A nanobody against an SCP2 domain

A tyrosine on a beta strand, with a methionine from a helix nearby, marks the site where a nanobody is modelled against an SCP2 domain-containing protein from Pseudonocardiaceae. Every structure and effect described here is computed, and none has been confirmed by experiment.

Target sequence: MSAVEFMSPEHVTAMNALLRDDPTVRAACARVPGRRVLAYRLADGPGGRDVHWTVTVGGTGGTVRFGLDEVPDPDVLVVGEWPRMIRATRASRDGVEQDPGCTAEGDTAVLAEIGEALAVARAVATLPVEFPELPGERHEG

Starting nanobody sequence: QVQLVESGGGLVQAGGSLRLSCAASGSDLISKFTGWYRQAPGKQRELVAAIMDDPWILYADSVKGRFTLSRDNAKNTVYLQMNSLKPEDTAVYYCNVYSGKSYWGQGTQVTVSS

Modelled complex:
């Protein structure tokens, strides 16, 4: 099975399929008060455009769900730069911690409310991925 | 049972530095969601800095460039280095560590005087 590209529609579809009926994720989401939305806006993505990543926790369906569309009025908005985020993510998969340089805005107390659900969801839905090439960067280990 | 031991709080003059530690014990942990939150009197708890899996360290806008979160997985410990402290950083600081469920420390007081 080929790895999917990180943060692609195929990646999101595969993660959401794993999450949809997982009872451990549902149990964690049941402890979250209502529906919470965590959104990312990452500048300087492919074509110089913003990249959006969203995580919806709880609410109808009672699970964790990922998306690629910009959402209005999230509970928390995380702002950063796409290339720096990709570098940090690749480094983490190689066991190296790098600061992605992101900052959070909005009702950040929500992060503590959803943290357990997100951790359980990642345990369920982490997949092998390929990372995109970044402008002006060598991808040598 | 997982236990959290917070340390490093105290009284410091504005412009000074402190380093907070939160050591987890009770099992070997890979802490993928861990962070520091703070609560000043009469205010809601707010994020200071957190490590989110894959692989993202988040900072509150008010502390970016001044605070640095780090982790020593061999010691099951997260640190918060706080530089250029301001009176508005005065709060009780809590660590939060996920290990099968969410655990909170008891809090450590940071007081920044003029």

Numbering runs sequentially along each chain and follows no antibody scheme. At the outset, the binder's CDR2 loop lays Trp56 against the target's Tyr40 and Met85, while its Tyr59 pairs backbone to backbone with the strand spanning target residues 102 to 104. CDR1, CDR3 and the framework meet the helix running from the target's Thr108 to Arg122. Each trial modifies the current lead, initially this design, and is compared with it.

The first trial is D53E+G100S. The binder's Asp53, in CDR2, rests against the target's Arg122 and hydrogen-bonds to it through the backbone, while Gly100, in CDR3, grazes the target's Glu116. The pair is predicted to impair binding. No reliable pose emerges, so the contacts cannot show whether the longer acid or the loss of glycine's flexibility is responsible.

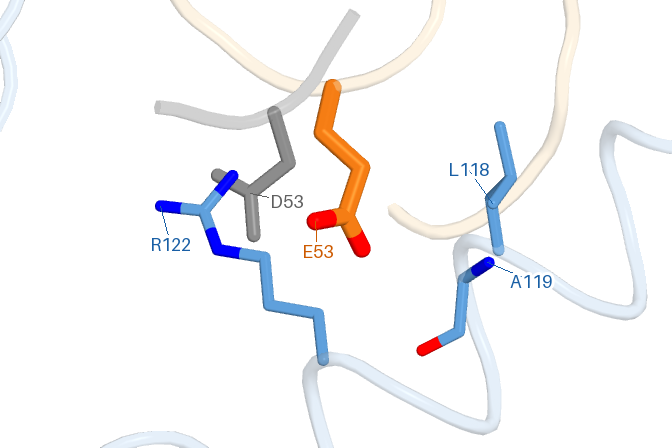
D53E beside the target's Leu118, Ala119 and Arg122, with the old side chain gray, the new one orange and target residues blue. Dashes in these pictures mark polar contacts in a single prediction; the discussion ignores those that don't recur across predictions.

D53L+Y98D changes the same aspartate along with the binder's Tyr98, a CDR3 residue lying against the target's Glu116 and Ala119. The predicted result is a large loss relative to the current lead, again without a dependable pose. Removing an acid near the target's Arg122 and adding one near its Glu116 could both be electrostatically costly.

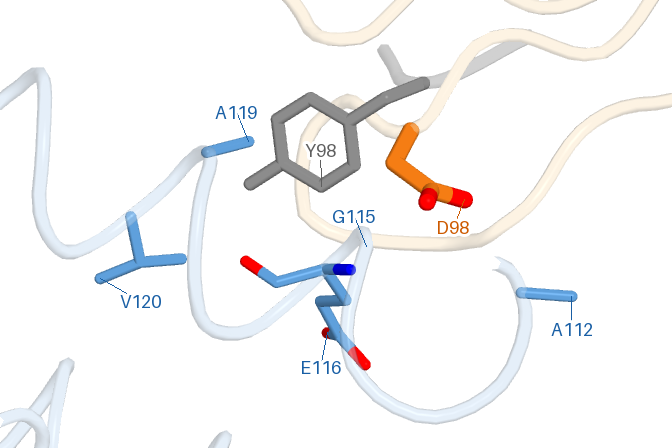
Y98D with the target's Ala112, Gly115, Glu116, Ala119 and Val120.

D54L+L58I alters CDR2, where Asp54 only brushes the target's Thr89, Arg93 and Arg122, and Leu58 meets its Val78 and Cys102. After these edits, the binder is expected to bind much as before. Leu54 leans on the target's Arg122, and Ile58 shifts to its Thr103, Ala104 and Leu111, while the binder's Tyr59 loses a backbone bond to the strand. Gains and losses may simply cancel.

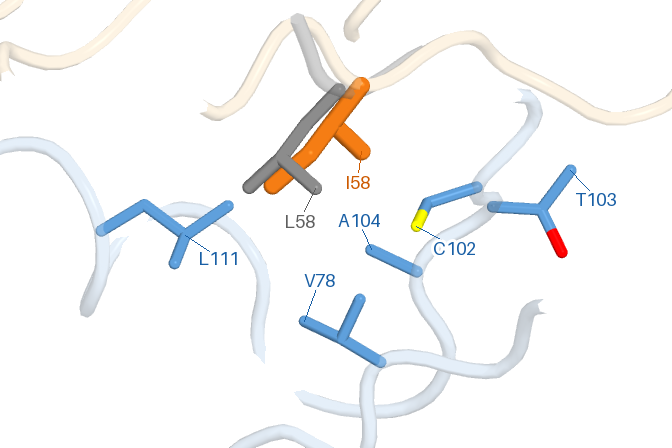
L58I with the target's Val78, Cys102, Thr103, Ala104 and Leu111.

D54F+W56P replaces the lightly engaged Asp54 together with the binder's Trp56, which contacts the target's Tyr40, Met85 and Pro100 and hydrogen-bonds to its Thr89. In the model, this combination strongly favors binding, and it becomes the current lead. Phe54 settles among the target's Phe6, Met7, Tyr40, Leu42, Trp53, Met85 and Thr89, with a backbone hydrogen bond to Tyr40. Pro56 lies against the target's Ala88, Thr89, Ser92 and Pro100, and the binder's Pro55 now reaches Met85. Removing the tryptophan plausibly frees a hydrophobic pocket for the phenyl ring while proline braces the loop, although neither edit is tested alone.

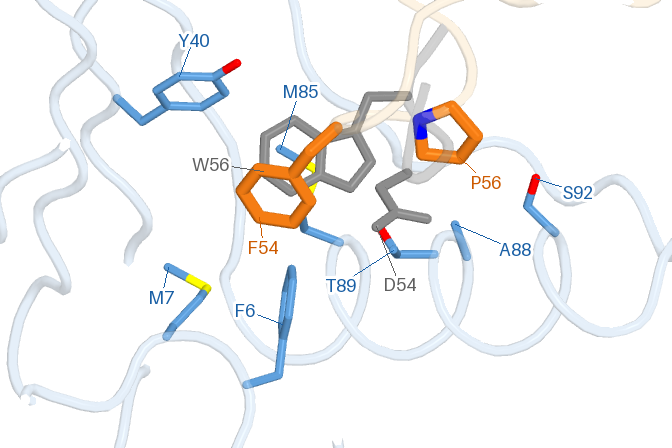
D54F+W56P with the target's Phe6, Met7, Tyr40, Met85, Ala88, Thr89 and Ser92.

F33Y+P55W enlarges two binder residues. Phe33, in CDR1, touches the target's Leu118 and Ala119, and Pro55 nestles among its Tyr40, Met85, Pro100 and Cys102. The predicted effect is much weaker binding. The model finds no convincing placement; an indole may be hard to accommodate in proline's space, though the added hydroxyl could also contribute.

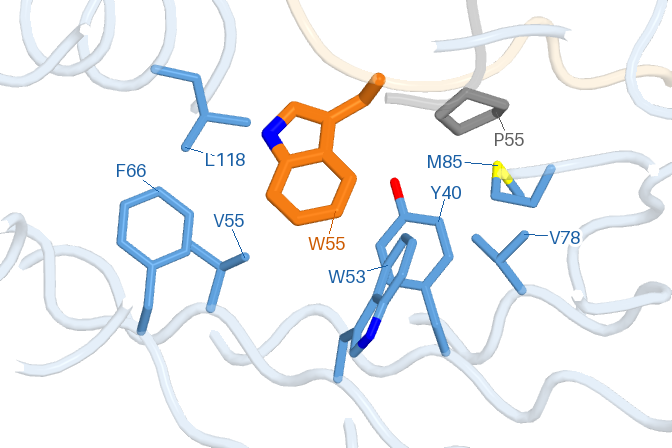
P55W with the target's Tyr40, Trp53, Val55, Phe66, Val78, Met85 and Leu118.

P55V+Y98G exchanges that proline for a residue of similar size and removes the binder ring beside the target's Glu116 and Ala119. The pair seems highly unfavorable to predicted binding. The pose shifts, Val55 scarcely reaches the target's Tyr40, and the binder's Phe33 slides toward Leu111 and Ala112 on the target helix. With Gly98 offering almost no surface, both loops probably lose support.

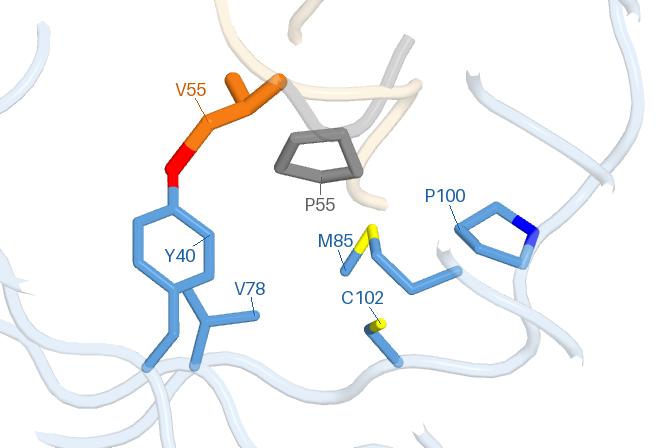
P55V with the target's Tyr40, Val78, Met85, Pro100 and Cys102.

F33D+K101R replaces the binder's phenyl ring on the target's Leu118 and Ala119, plus a CDR3 lysine with no steady contact. It is predicted to improve binding and is carried forward. Asp33 forms a salt bridge with the target's Arg122, taking over from the binder's Asp53, and the binder's Lys32 no longer sits near that like charge. Since Arg101 makes no steady contact here, the new charge pairing is the likelier explanation, though it is not isolated.

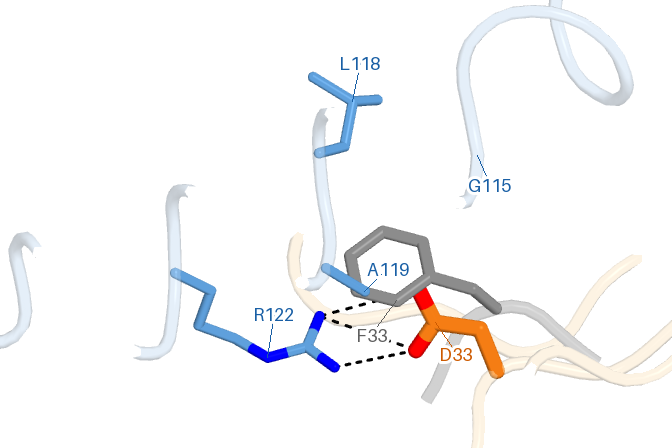
F33D with the target's Gly115, Leu118, Ala119 and Arg122.

I57H+Y98R changes the binder's Ile57, which skims the target loop around Asp99 and Pro100, and Tyr98, still against the target's Glu116 and Ala119. The computed result is parity, and the current lead stays. His57 meets the target's Asp99 and Arg98 its Gly115. Neither forms a salt bridge, which may be why the nearby acids bring no benefit.

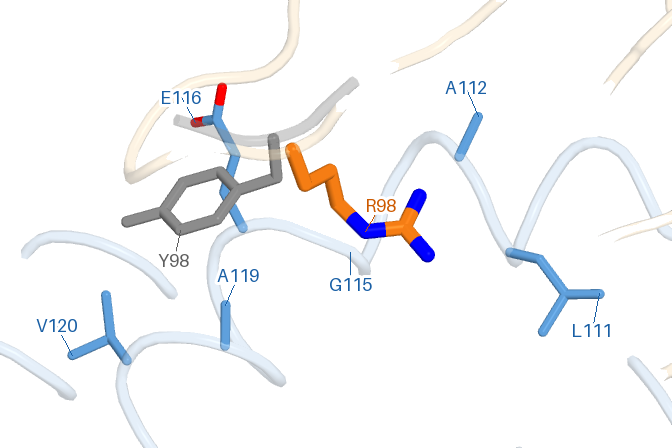
Y98R with the target's Leu111, Ala112, Gly115, Glu116, Ala119 and Val120.

L58V+Y98I+G100P involves the same tyrosine, the binder's Leu58 on the target's Val78 and Cys102 to Ala104, and its Gly100, which has no steady partner. After these edits, the binder is predicted to bind more tightly, and all three are kept. Val58 retains the strand contacts apart from Val78, Ile98 sits on the target's Gly115, and the binder's Pro100 grazes the target's Glu116. The binder's Tyr37 and Met52 gain contacts with the target's Ala109 and Leu111, respectively, while its Arg101 approaches the target's Arg31 despite their like charges. Smaller side chains and a stiffer CDR3 may seat the helix better, but the credit cannot be divided.

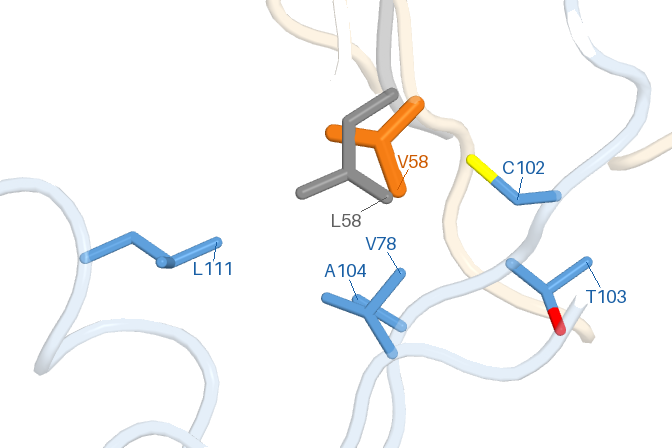
L58V with the target's Val78, Cys102, Thr103, Ala104 and Leu111.

P56G+I57F+P100L removes two binder prolines, Pro56 against the target's Ala88, Thr89 and Ser92 and Pro100 near its Glu116, and enlarges Ile57, now on the target's Asp99 and Pro100. The combination disfavors binding in the prediction. Phe57 spreads along the target loop from Glu97 to Pro100, but Gly56 leaves the helix and Leu100 finds no steady partner. The binder's Phe54 loses the target's Thr89, and its Asp53 loses a salt bridge to the target's Arg93, suggesting a loosened CDR2.

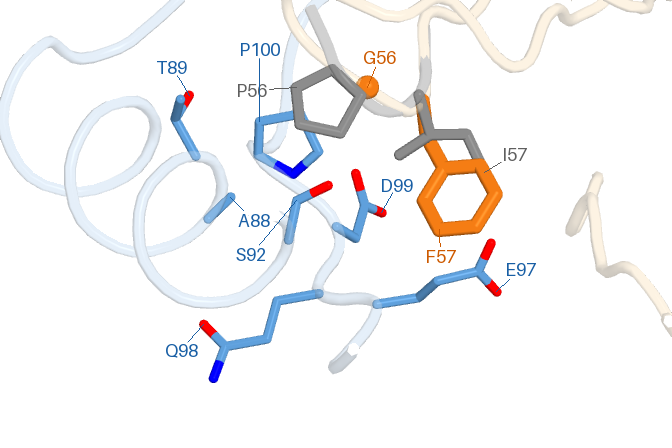
I57F+P56G with the target's Ala88, Thr89, Ser92 and Glu97 to Pro100.

P55V+I57T+I98M alters the binder's contacts with the target's Tyr40, Met85 and Cys102 at Pro55, its Asp99 and Pro100 at Ile57, and its Gly115 at Ile98. Binding is expected to become much weaker. With no trustworthy pose, contacts offer no explanation, although P55V is shared with an earlier large loss.

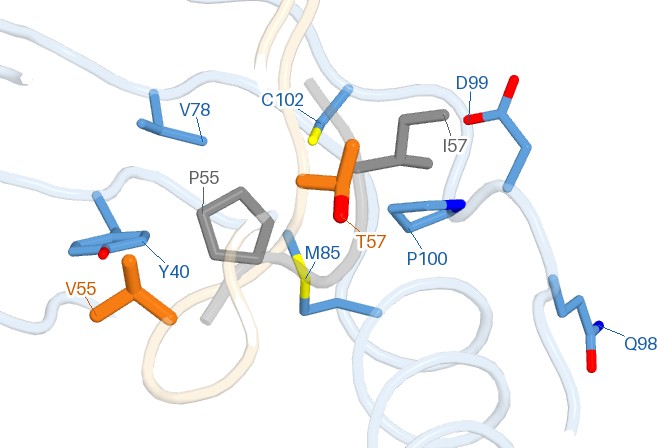
P55V+I57T, laid onto the earlier design's pose, with the target's Tyr40, Val78, Met85, Gln98 to Pro100 and Cys102.

F54Y+V58L+Y59H changes the binder's Phe54 in the pocket, Val58 along the target strand, and Tyr59, backbone-bonded to the target's Ala104. The set appears inconsequential for predicted binding and is not adopted. Tyr54 keeps the target's Phe6, Tyr40 and Thr89 and hydrogen-bonds to Arg93, but gives up Met7, Trp53 and Met85. Leu58 regains the target's Val78, and His59 bonds to the backbone of its Cys102 and Ala104. Polar gains may offset lost burial, and backbone pairing evidently does not require tyrosine.

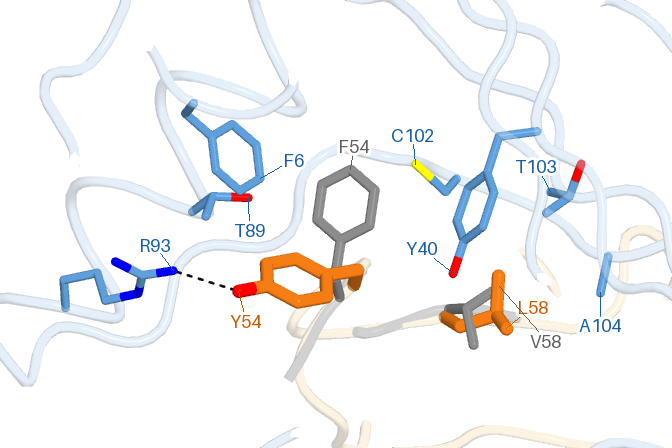
F54Y+V58L with the target's Phe6, Tyr40, Thr89, Arg93 and Cys102 to Ala104.

P55V+R101A replaces the binder's Pro55, against the target's Tyr40, Met85 and Cys102, and its Arg101, which now touches the target's Arg31 and forms a salt bridge with Glu116. The edits are predicted to impair binding severely. Val55 retains only Tyr40, the binder's Phe54 loses the target's Phe6, and Ala101 cannot pair with Glu116. Both a disturbed pocket fit and the missing bridge could contribute.

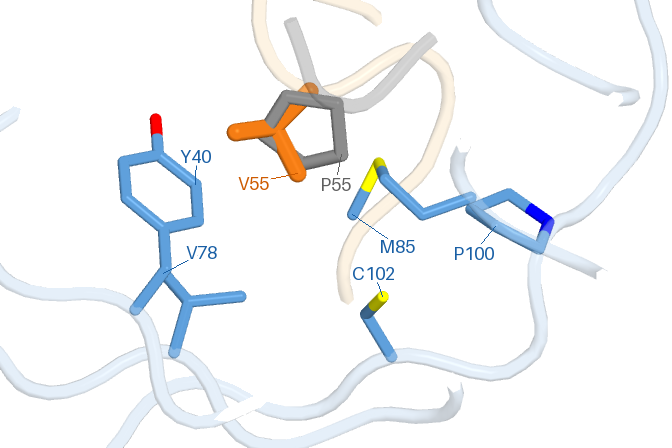
P55V with the target's Tyr40, Val78, Met85, Pro100 and Cys102.

F54N+P55Y+P100V replaces both binder residues that meet the target's Tyr40 and Met85, along with the CDR3 proline near its Glu116. The modelled result is a large loss against the current lead. Asn54 moves to the target's Ser92 and Arg93, Tyr55 turns to its Arg122, and Val100 only brushes its Arg31 and Glu116. Both CDR2 residues leave the hydrophobic pocket, which probably accounts for much of the loss.

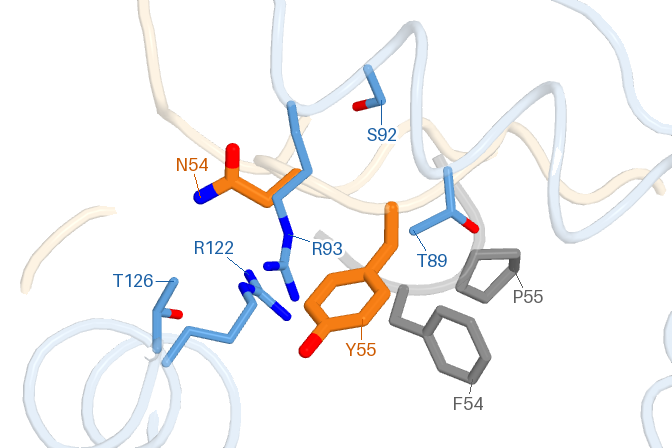
F54N+P55Y, with the old binder laid onto the new pose, beside the target's Thr89, Ser92, Arg93, Arg122 and Thr126.

P55L+P56E substitutes the adjacent CDR2 prolines, the first by the target's Tyr40, Met85 and Cys102, the second on its Ala88, Thr89 and Ser92. The binder is then predicted to bind more loosely. Leu55 keeps hydrophobic contact with the target's Tyr40 and Met85 and adds Val78, but Glu56 lies near the target's like-charged Glu97, and the binder's Phe54 loses its backbone bond to Tyr40. Repulsion and an altered loop shape are both plausible causes.

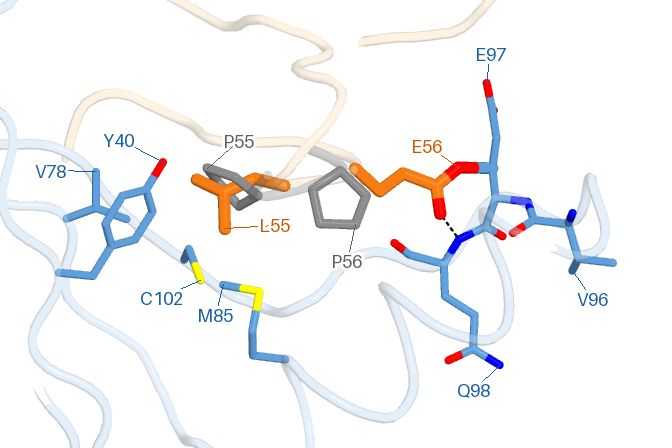
P56E+P55L with the target's Tyr40, Val78, Met85, Val96, Glu97, Gln98 and Cys102.

The best design overall carries F33D+D54F+W56P+L58V+Y98I+G100P+K101R. It has a confidently modelled interface and is predicted to bind far better than the start.

Final nanobody sequence: QVQLVESGGGLVQAGGSLRLSCAASGSDLISKDTGWYRQAPGKQRELVAAIMDFPPIVYADSVKGRFTLSRDNAKNTVYLQMNSLKPEDTAVYYCNVISPRSYWGQGTQVTVSS

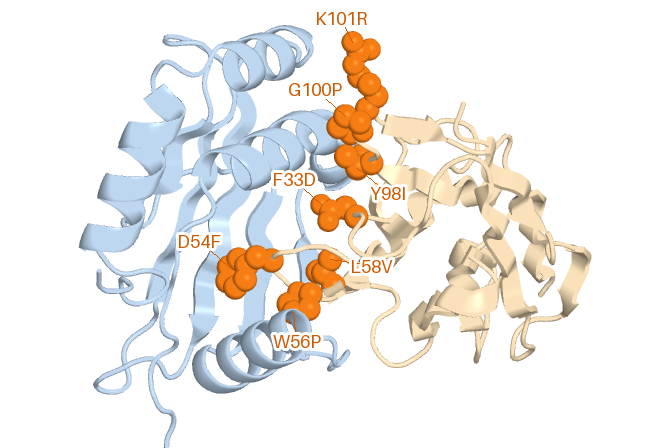
The whole final complex, with the target pale blue, the binder pale orange and side chains that differ from the start as orange spheres.

Against this target, the predictions favor an aromatic ring at binder position 54, in the pocket around the target's Tyr40 and Met85, followed by prolines at 55 and 56. Phenylalanine and tyrosine both appear to serve at 54. Binder position 58 accommodates branched aliphatic residues along the target strand, while 59 contributes through its backbone.

Around this core, the predictions favor an acid at binder position 33 for the target's Arg122, with Asp53 retained for the target's Arg93 and Arg101 for its Glu116. Isoleucine at binder position 98 and proline at 100 suit the helix, though 98 also appears to tolerate tyrosine or arginine. The choices to avoid are replacing either CDR2 proline, putting a small polar residue in the pocket, and setting acids beside the target's Glu97 or Glu116. Because every trial combines edits, these preferences for individual positions remain inferences.